# Side-chain swaps in a nanobody against a DUF2703 protein

The nanobody studied here covers a patch of strands, loops and helix on a DUF2703 domain-containing protein from a Deltaproteobacteria bacterium. This surface mixes aliphatic side chains with acidic groups and exposed backbone. All structures and binding outcomes are computed predictions, not measurements.

Target sequence: MRKILVEYLRLEKEGNTCSRCASSEDVVKRVVREFSEENPGVEIELKEIPLDEKRIGESNTLRINGKDIKEILKTGEEIKTLCVSGCDMIGGTMYCNSFVYKGKVVDSLPEEMLREALRLVIDKA

Starting nanobody: QVQLVESGGGLVQAGGSLRLSCVVSGSISDYYEAGWYRQAPGKQRELVAAISFNGETYYVDSVKGRFTISKDNAKKTVYLQMNSLKPEDTADYFCNLHLILGRPSEVWGQGTQVTVSS

In silico complex, binder last:
């Protein structure tokens, strides 16, 4: 049984998160479930980590076995973009993590990006 | 090199409208975010409105429903439409860009004065 830890970090305030983080979290939950079903020798533990306002810059971060997904895929620089729904939550400007995937800046985690990263982690072990 | 040229400020009576423009000179991609800030005499500079790289907009409460930020990537221009102006909107207005995929990552305009008379 191969064990993999997936951590998803997002801002949480009064039980809510920003729209990009909610979208990313839904992708993470679904992909983790499906990937485990497709790979019976693999057990994935998912930790959803709430952040307070002091850690806004880490919001929308995904790690596999402690390593950021962007490092695993060797893709691009860390990119932060304006998170409008987060601005509404805190009453000020909020910048949080975005992804660069297939040459485009996207604010929610693409499903294919996570699947590729999980495959790489399995294949190296 | 990216530079911002602002225009559209001036004197207007309360209840009137102005449209501020911020023209981006230089070569940029569509991956930028913009904001309009204002500073009244003796006050700190404050955010008024912001627009994300994908077109989502944020407004401070004091201008919601009255001001609209927009951008035209083809014209490399950022706008602030200001309607139902009040004397308390009197300030220097500054355009700001954050370049997501470039250096320097932040650029400011020179400002344009808006004066709203009662």
């Amino acid at each position: 049984m191969r064990k993999i830890l997936v951590e998803y970090l997002r801002l949480e305030k009064e039980g809510n998160t920003c729209s990009r983080c909610a979208s990313s979290e839904d992708v993470v939950k679904r992909v983790v479930r499906e990937f485990s079903e497709e790979n019976p020798g693999v057990e994935i533990e998912l930790k959803e980590i709430p952040l307070d306002e002091k850690r806004i810059g880490e919001s929308n971060t995904l790690r596999i076995n402690g390593k950021d997904i962007k490092e695993i895929l060797k893709t691009g620089e860390e990119i932060k973009t304006l998170c409008v729904s987060g601005c509404d939550m805190i009453g000020g400007t909020m910048y949080c993590n975005s992804f660069v995937y297939k040459g485009k800046v996207v604010d929610s985690l693409p499903e294919e990006m996570l699947r590729e990263a999980l495959r790489l982690v399995i294949d190296k072990a | 090199q990216v530079q911002l040229v602002e225009s559209g400020g001036g004197l207007v009576q309360a209840g009137g409208s102005l449209r501020l423009s911020c023209v981006v000179s230089g070569s940029i991609s569509d991956y930028y975010e913009a904001g309009w800030y204002r500073q009244a005499p003796g006050k700190q500079r404050e955010l008024v409105a912001a627009i994300s790289f994908n077109g989502e907009t944020y407004y401070v409460d004091s201008v919601k429903g009255r001001f609209t930020i927009s951008k035209d990537n083809a014209k490399k221009t950022v706008y602030l439409q200001m309607n139902s102006l009040k004397p308390e909107d009197t300030a220097d207005y500054f355009c700001n860009l954050h370049l997501i995929l470039g250096r320097p990552s932040e650029v400011w305009g020179q400002g344009t004065q808006v004066t709203v008379s009662s």

Numbering runs sequentially along each chain, without an antibody scheme. Initially, the binder's CDR1 meets target Thr81, Leu82 and Val105. CDR2 spans these residues and reaches Val84, Cys87, Asp88 and Asp107, while CDR3 rests against Thr81 and Val105. Each variant is made from, and compared with, the best design so far, called the working design. All swaps are in the binder.

Variant 1. After Glu33Tyr/Tyr58Arg, the binder is predicted to hold the target far more loosely than the working design does. Glu33 originally lies against target Thr81 and Leu82 and hydrogen-bonds to the Leu82 backbone, while Tyr58 covers Cys87 and Asp88. Arginine might seem a natural partner for that aspartate, but the variant has no reliable placement, and neither swap can be blamed separately.

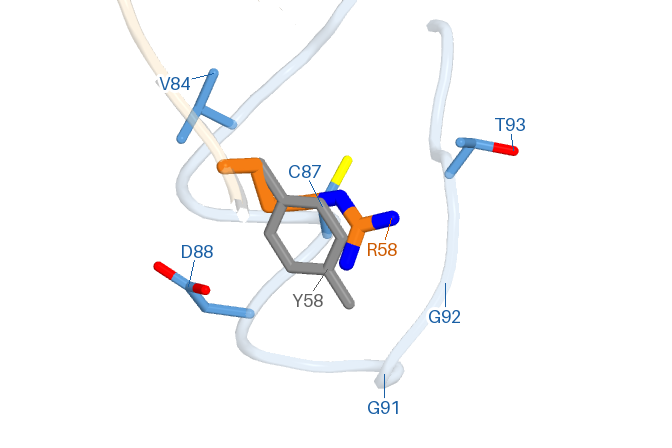
Tyr58Arg, laid onto the earlier design's pose near target Cys87 and Asp88, with the old side chain gray, the new one orange and target residues blue. The close-ups each come from a single predicted structure, whose polar contacts are dashed; only those that persist from model to model count as bonds in the text.

Variant 2. With Ala50Gly/Leu101Ile applied, predicted binding is reduced. Ala50 in CDR2 only grazes target Leu82, and Leu101 in CDR3 leans on Val105. The swaps remove a methyl group and move a branch closer to the backbone. Either could loosen the fit, but the modelled complex is too uncertain to tell.

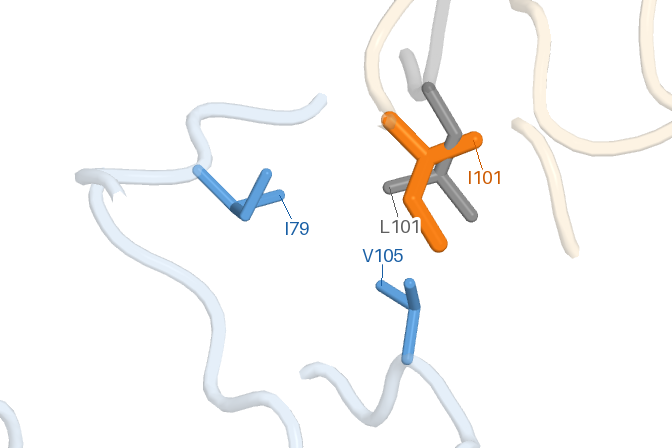
Leu101Ile beside target Ile79 and Val105.

Variant 3. Tyr58Met/Leu101Ile, placed in the working design, shifts predicted binding unfavorably. A flexible chain replaces the flat ring over target Cys87 and Asp88, and isoleucine again replaces the leucine that meets Val105. With no dependable pose, the new contacts are unknown.

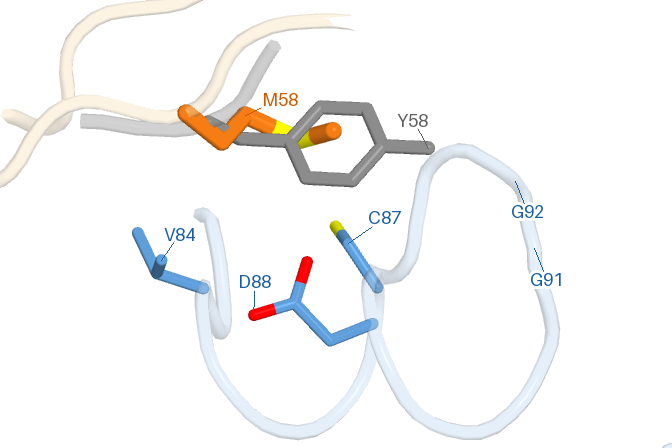
Tyr58Met near target Val84, Cys87 and Asp88.

Variant 4. Leu101Phe is predicted to be beneficial for binding. Where leucine reaches only target Val105, phenylalanine also contacts Ile79 and Val100. Its broad, nonpolar ring probably covers this hydrophobic cluster more fully, enough to outweigh the loss of a hydrogen bond from binder Asn54 to target Asp107. The swap enters the working design.

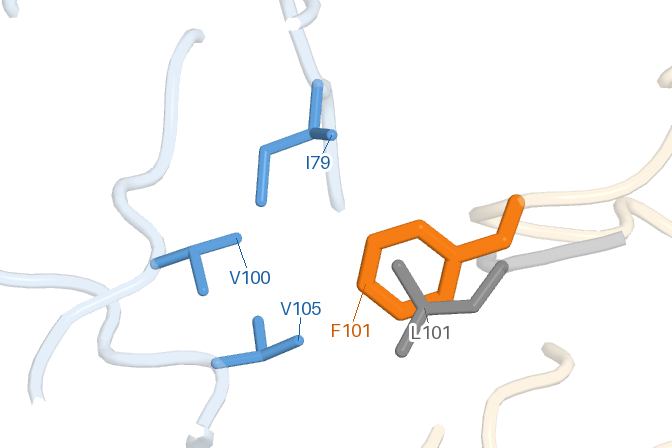
Leu101Phe with target Ile79, Val100 and Val105.

Variant 5. Once Ser52Gly/Tyr58Phe is introduced, the binder is expected to bind more loosely. Glycine gives up most of the serine's contact with target Leu82. Phe58 still covers Cys87 and Asp88, but lacks the hydrogen bond that Tyr58 makes to the Gly92 backbone in the current model. Binder Ala50 settles against Leu82 and Asn54 regains its bond to Asp107, apparently without making up the difference.

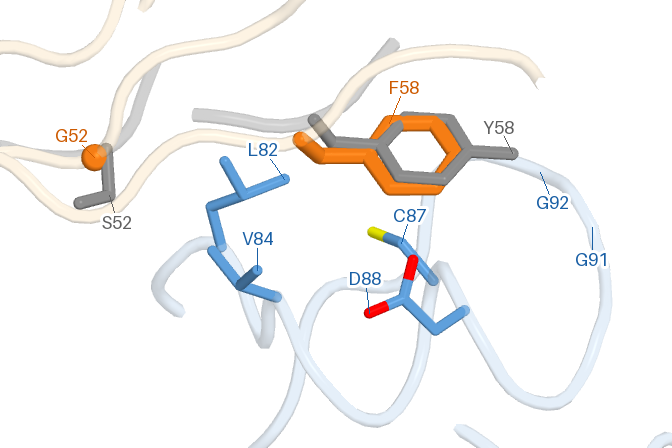
Tyr58Phe and Ser52Gly near target Leu82, Cys87, Asp88 and Gly92.

Variant 6. After Phe101Val, the modelled hold on the target is looser. Valine keeps target Val105 but misses Ile79 and Val100, and the neighboring binder residue Ile100 loses its own contact with Ile79. Nonpolar character alone seems insufficient here: the side chain also needs reach.

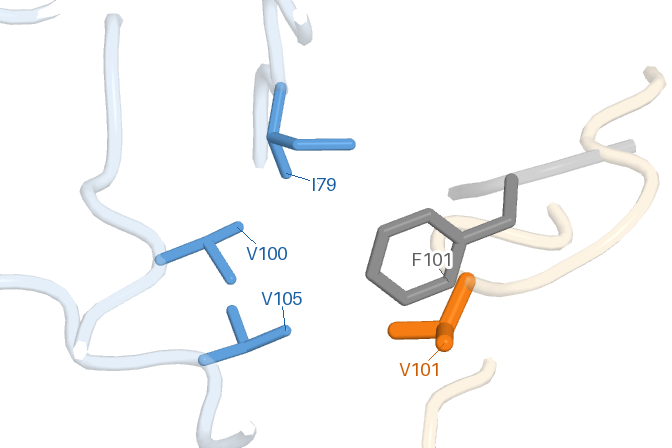
Phe101Val facing target Ile79, Val100 and Val105.

Variant 7. With Thr57Lys/Phe101Ile applied, computed binding is reduced. Lysine, like threonine, only skims target Val84. Isoleucine leaves Ile79 and Val100 and scarcely meets Val105, although the bond from binder Asn54 to Asp107 returns. The lost hydrophobic contact is the likelier cause, but the paired swaps leave this unproven.

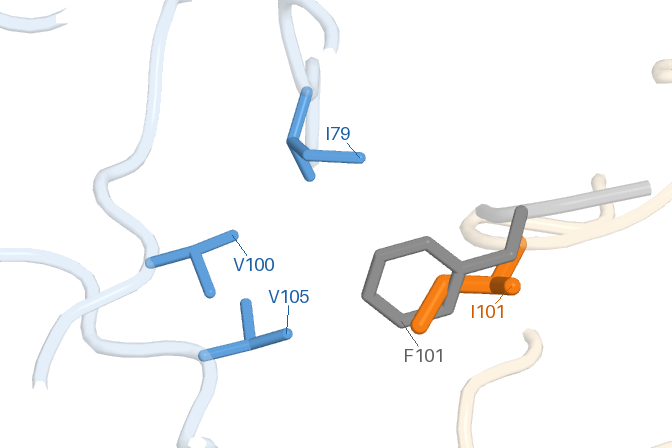
Phe101Ile alongside target Ile79, Val100 and Val105.

Variant 8. Ser52Thr/Phe101Tyr moves predicted binding in an unfavorable direction. Threonine preserves the contact with target Leu82, while tyrosine keeps Ile79 and Val105 but loses Val100. A hydroxyl may be poorly suited to these nonpolar surroundings, though the extra methyl at position 52 could also contribute.

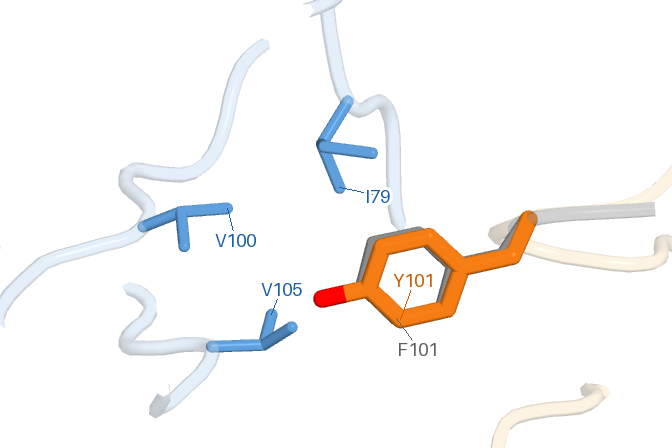
Phe101Tyr near target Ile79, Val100 and Val105.

Variant 9. Thr57Trp/Ile100Phe is predicted to be strongly detrimental to binding. Thr57 lies at the margin by target Val84, and Ile100 now sits against Ile79 and Thr81. Both replacements add bulk, so crowding is plausible, but no trustworthy pose emerges to confirm it.

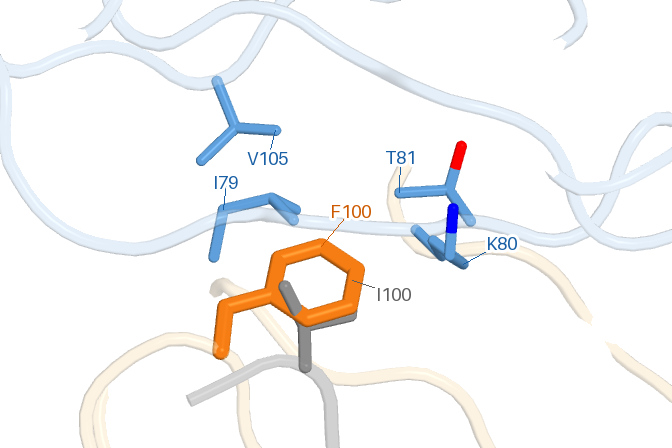
Ile100Phe near target Ile79, Lys80 and Thr81.

Variant 10. Once Ser52Gln/Tyr58Thr is in place, the binder is expected to bind more loosely. Glutamine keeps its contact with target Leu82 and adds hydrogen bonds to that residue's backbone and to Asp107. Threonine touches Cys87 and bonds to Asp88, but gives up the ring's coverage of Asp88 and the bond to Gly92. New hydrogen bonds need not be a net gain, since polar groups must shed water to form them.

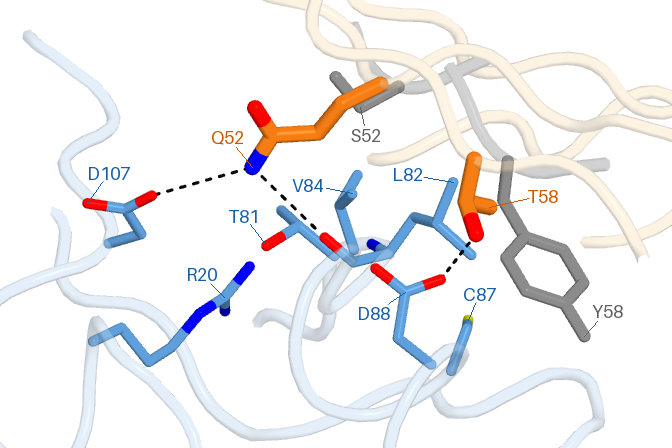
Tyr58Thr and Ser52Gln with target Leu82, Cys87, Asp88 and Asp107.

Variant 11. After Glu33Asp, the binder is predicted to hold on about as tightly as the working design does. The shorter side chain retains the contact with target Leu82 and the bond to its backbone, while exchanging Thr81 for Tyr95. This looks like an even trade, and the working design keeps Glu33.

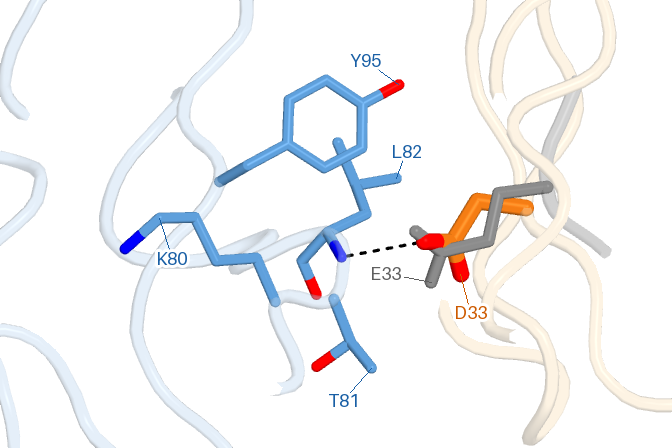
Glu33Asp among target Thr81, Leu82 and Tyr95.

Variant 12. With Glu33Asp/Phe53Tyr applied, predicted binding is enhanced. Asp33 here contacts target Thr81, Leu82 and Tyr95 and keeps the backbone bond. Tyr53 preserves the ring's contacts with Thr81 and Val105 while extending to Asp107, with which it forms a hydrogen bond. Because Glu33Asp alone is neutral, the gain probably comes from the added hydroxyl, perhaps helped by the pairing. Both swaps are carried forward.

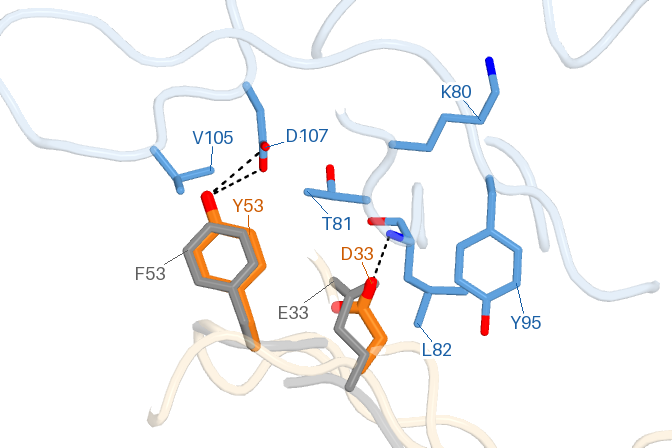
Glu33Asp and Phe53Tyr with target Thr81, Leu82, Tyr95, Val105 and Asp107.

Variant 13. Ser52Gly/Gly55Asp shifts modelled binding favorably. Gly52 retains only a faint contact with target Leu82, and position 55 has no consistent partner before or after. The contacts do not explain the gain, though a change in CDR2 shape is conceivable. Both swaps join the working design, and the result shows that Ser52Gly, also present in variant 5, is not harmful in every setting.

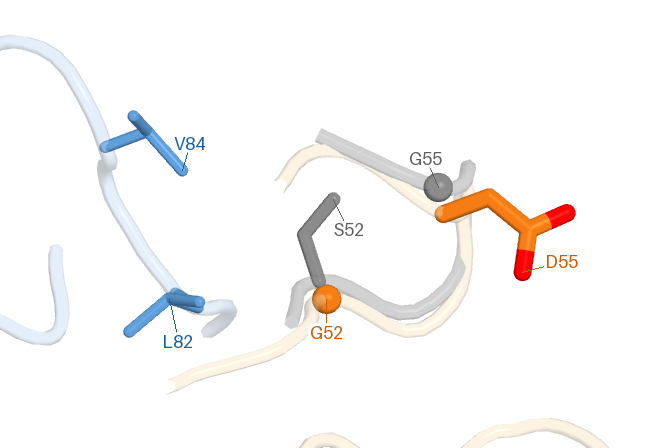
Ser52Gly and Gly55Asp near target Leu82 and Val84.

Variant 14. Tyr53Trp/Tyr58Leu is expected to be highly detrimental to binding. Tryptophan keeps target Thr81 and Val105 but loses Asp107, which bonds to binder Asn54 instead. Leucine contacts Val84 and Cys87, leaving Asp88. Binder Leu47 also parts from Gly92 and Thr93, and Ala50 from Leu82, suggesting that the disturbance spreads beyond the swapped positions.

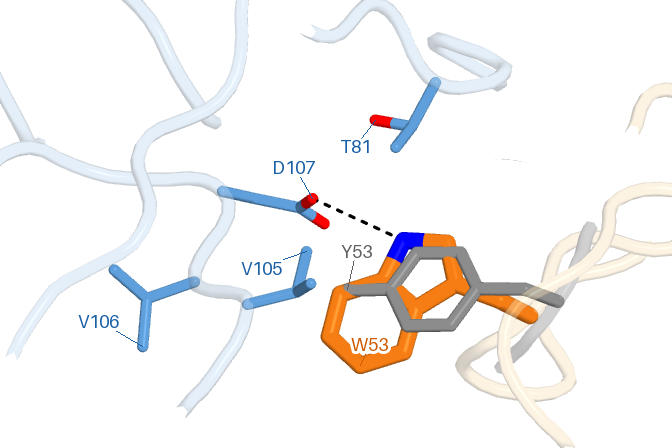
Tyr53Trp beside target Thr81, Val105 and Asp107.

Variant 15. Once Tyr58Trp/Ile100Phe is introduced, the binder is predicted to bind far more loosely. Trp58 meets target Val84 and Cys87 and hydrogen-bonds to Asp88, while Phe100 adds Val105 to Ile79 and Thr81. Binder Tyr53 and Asn54 gain bonds to the Val105 backbone and Asp107, respectively. However, binder Phe101 loses Val100 and Leu47 loses Gly92, so the larger rings may gain their contacts by displacing well-fitted neighbors.

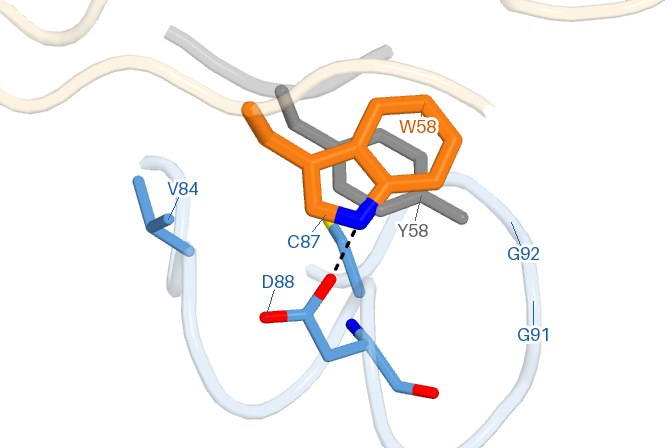
Tyr58Trp near target Val84, Cys87, Asp88 and Gly92.

Variant 16. After Phe101Ala, the computed hold on the target is much looser. Alanine makes no lasting contact where phenylalanine spans target Ile79, Val100 and Val105. As a single swap, this is direct evidence of how heavily the modelled interface relies on that ring.

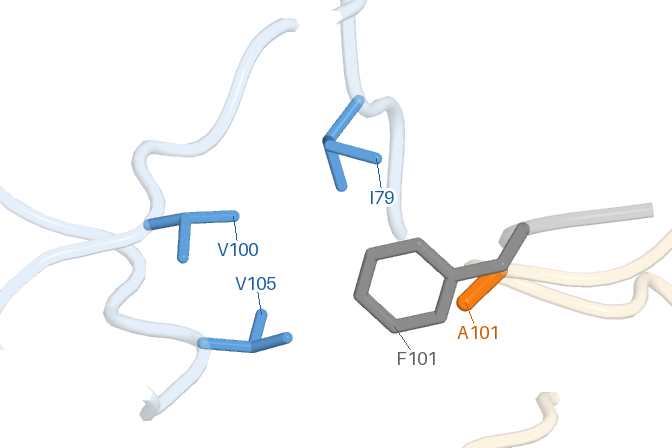
Phe101Ala opposite target Ile79, Val100 and Val105.

The best design overall is variant 13, which carries Glu33Asp/Ser52Gly/Phe53Tyr/Gly55Asp/Leu101Phe. It is predicted to bind far better than the starting nanobody, and its interface is modelled with confidence.

Final nanobody: QVQLVESGGGLVQAGGSLRLSCVVSGSISDYYDAGWYRQAPGKQRELVAAIGYNDETYYVDSVKGRFTISKDNAKKTVYLQMNSLKPEDTADYFCNLHLIFGRPSEVWGQGTQVTVSS

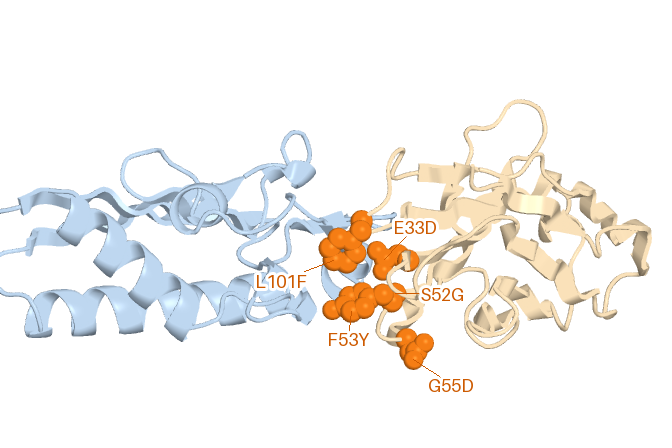
The whole final complex, with the target pale blue, the binder pale orange and side chains that differ from the start as orange spheres.

Against this target, the predictions favor a broad, nonpolar ring at binder position 101, covering target Ile79, Val100 and Val105. Phenylalanine outperforms leucine, valine and alanine in single swaps. At position 53 they favor tyrosine, whose ring meets Thr81 and Val105 while its hydroxyl can serve Asp107. Position 33 accepts either glutamate or aspartate bonded to the Leu82 backbone. Tyr58 over Cys87 and Asp88, and Ile100 against Ile79 and Thr81, appear worth keeping: every variant replacing them fares worse, though always with a second swap present. Gly52 and Asp55 are favored as a pair, for reasons that remain unclear.

Supporting contacts come from binder Tyr31 on target Val105, Ala50 on Leu82, Glu56 on Val84, and His98 on Tyr95 and the Lys80 backbone. The framework also takes part, with Tyr37 bonded to Thr93 and Leu47 against Gly92 and Thr93. The predictions argue against shrinking position 101, adding bulk at 58 and 100 together, or giving up well-fitted ring contacts for extra hydrogen bonds.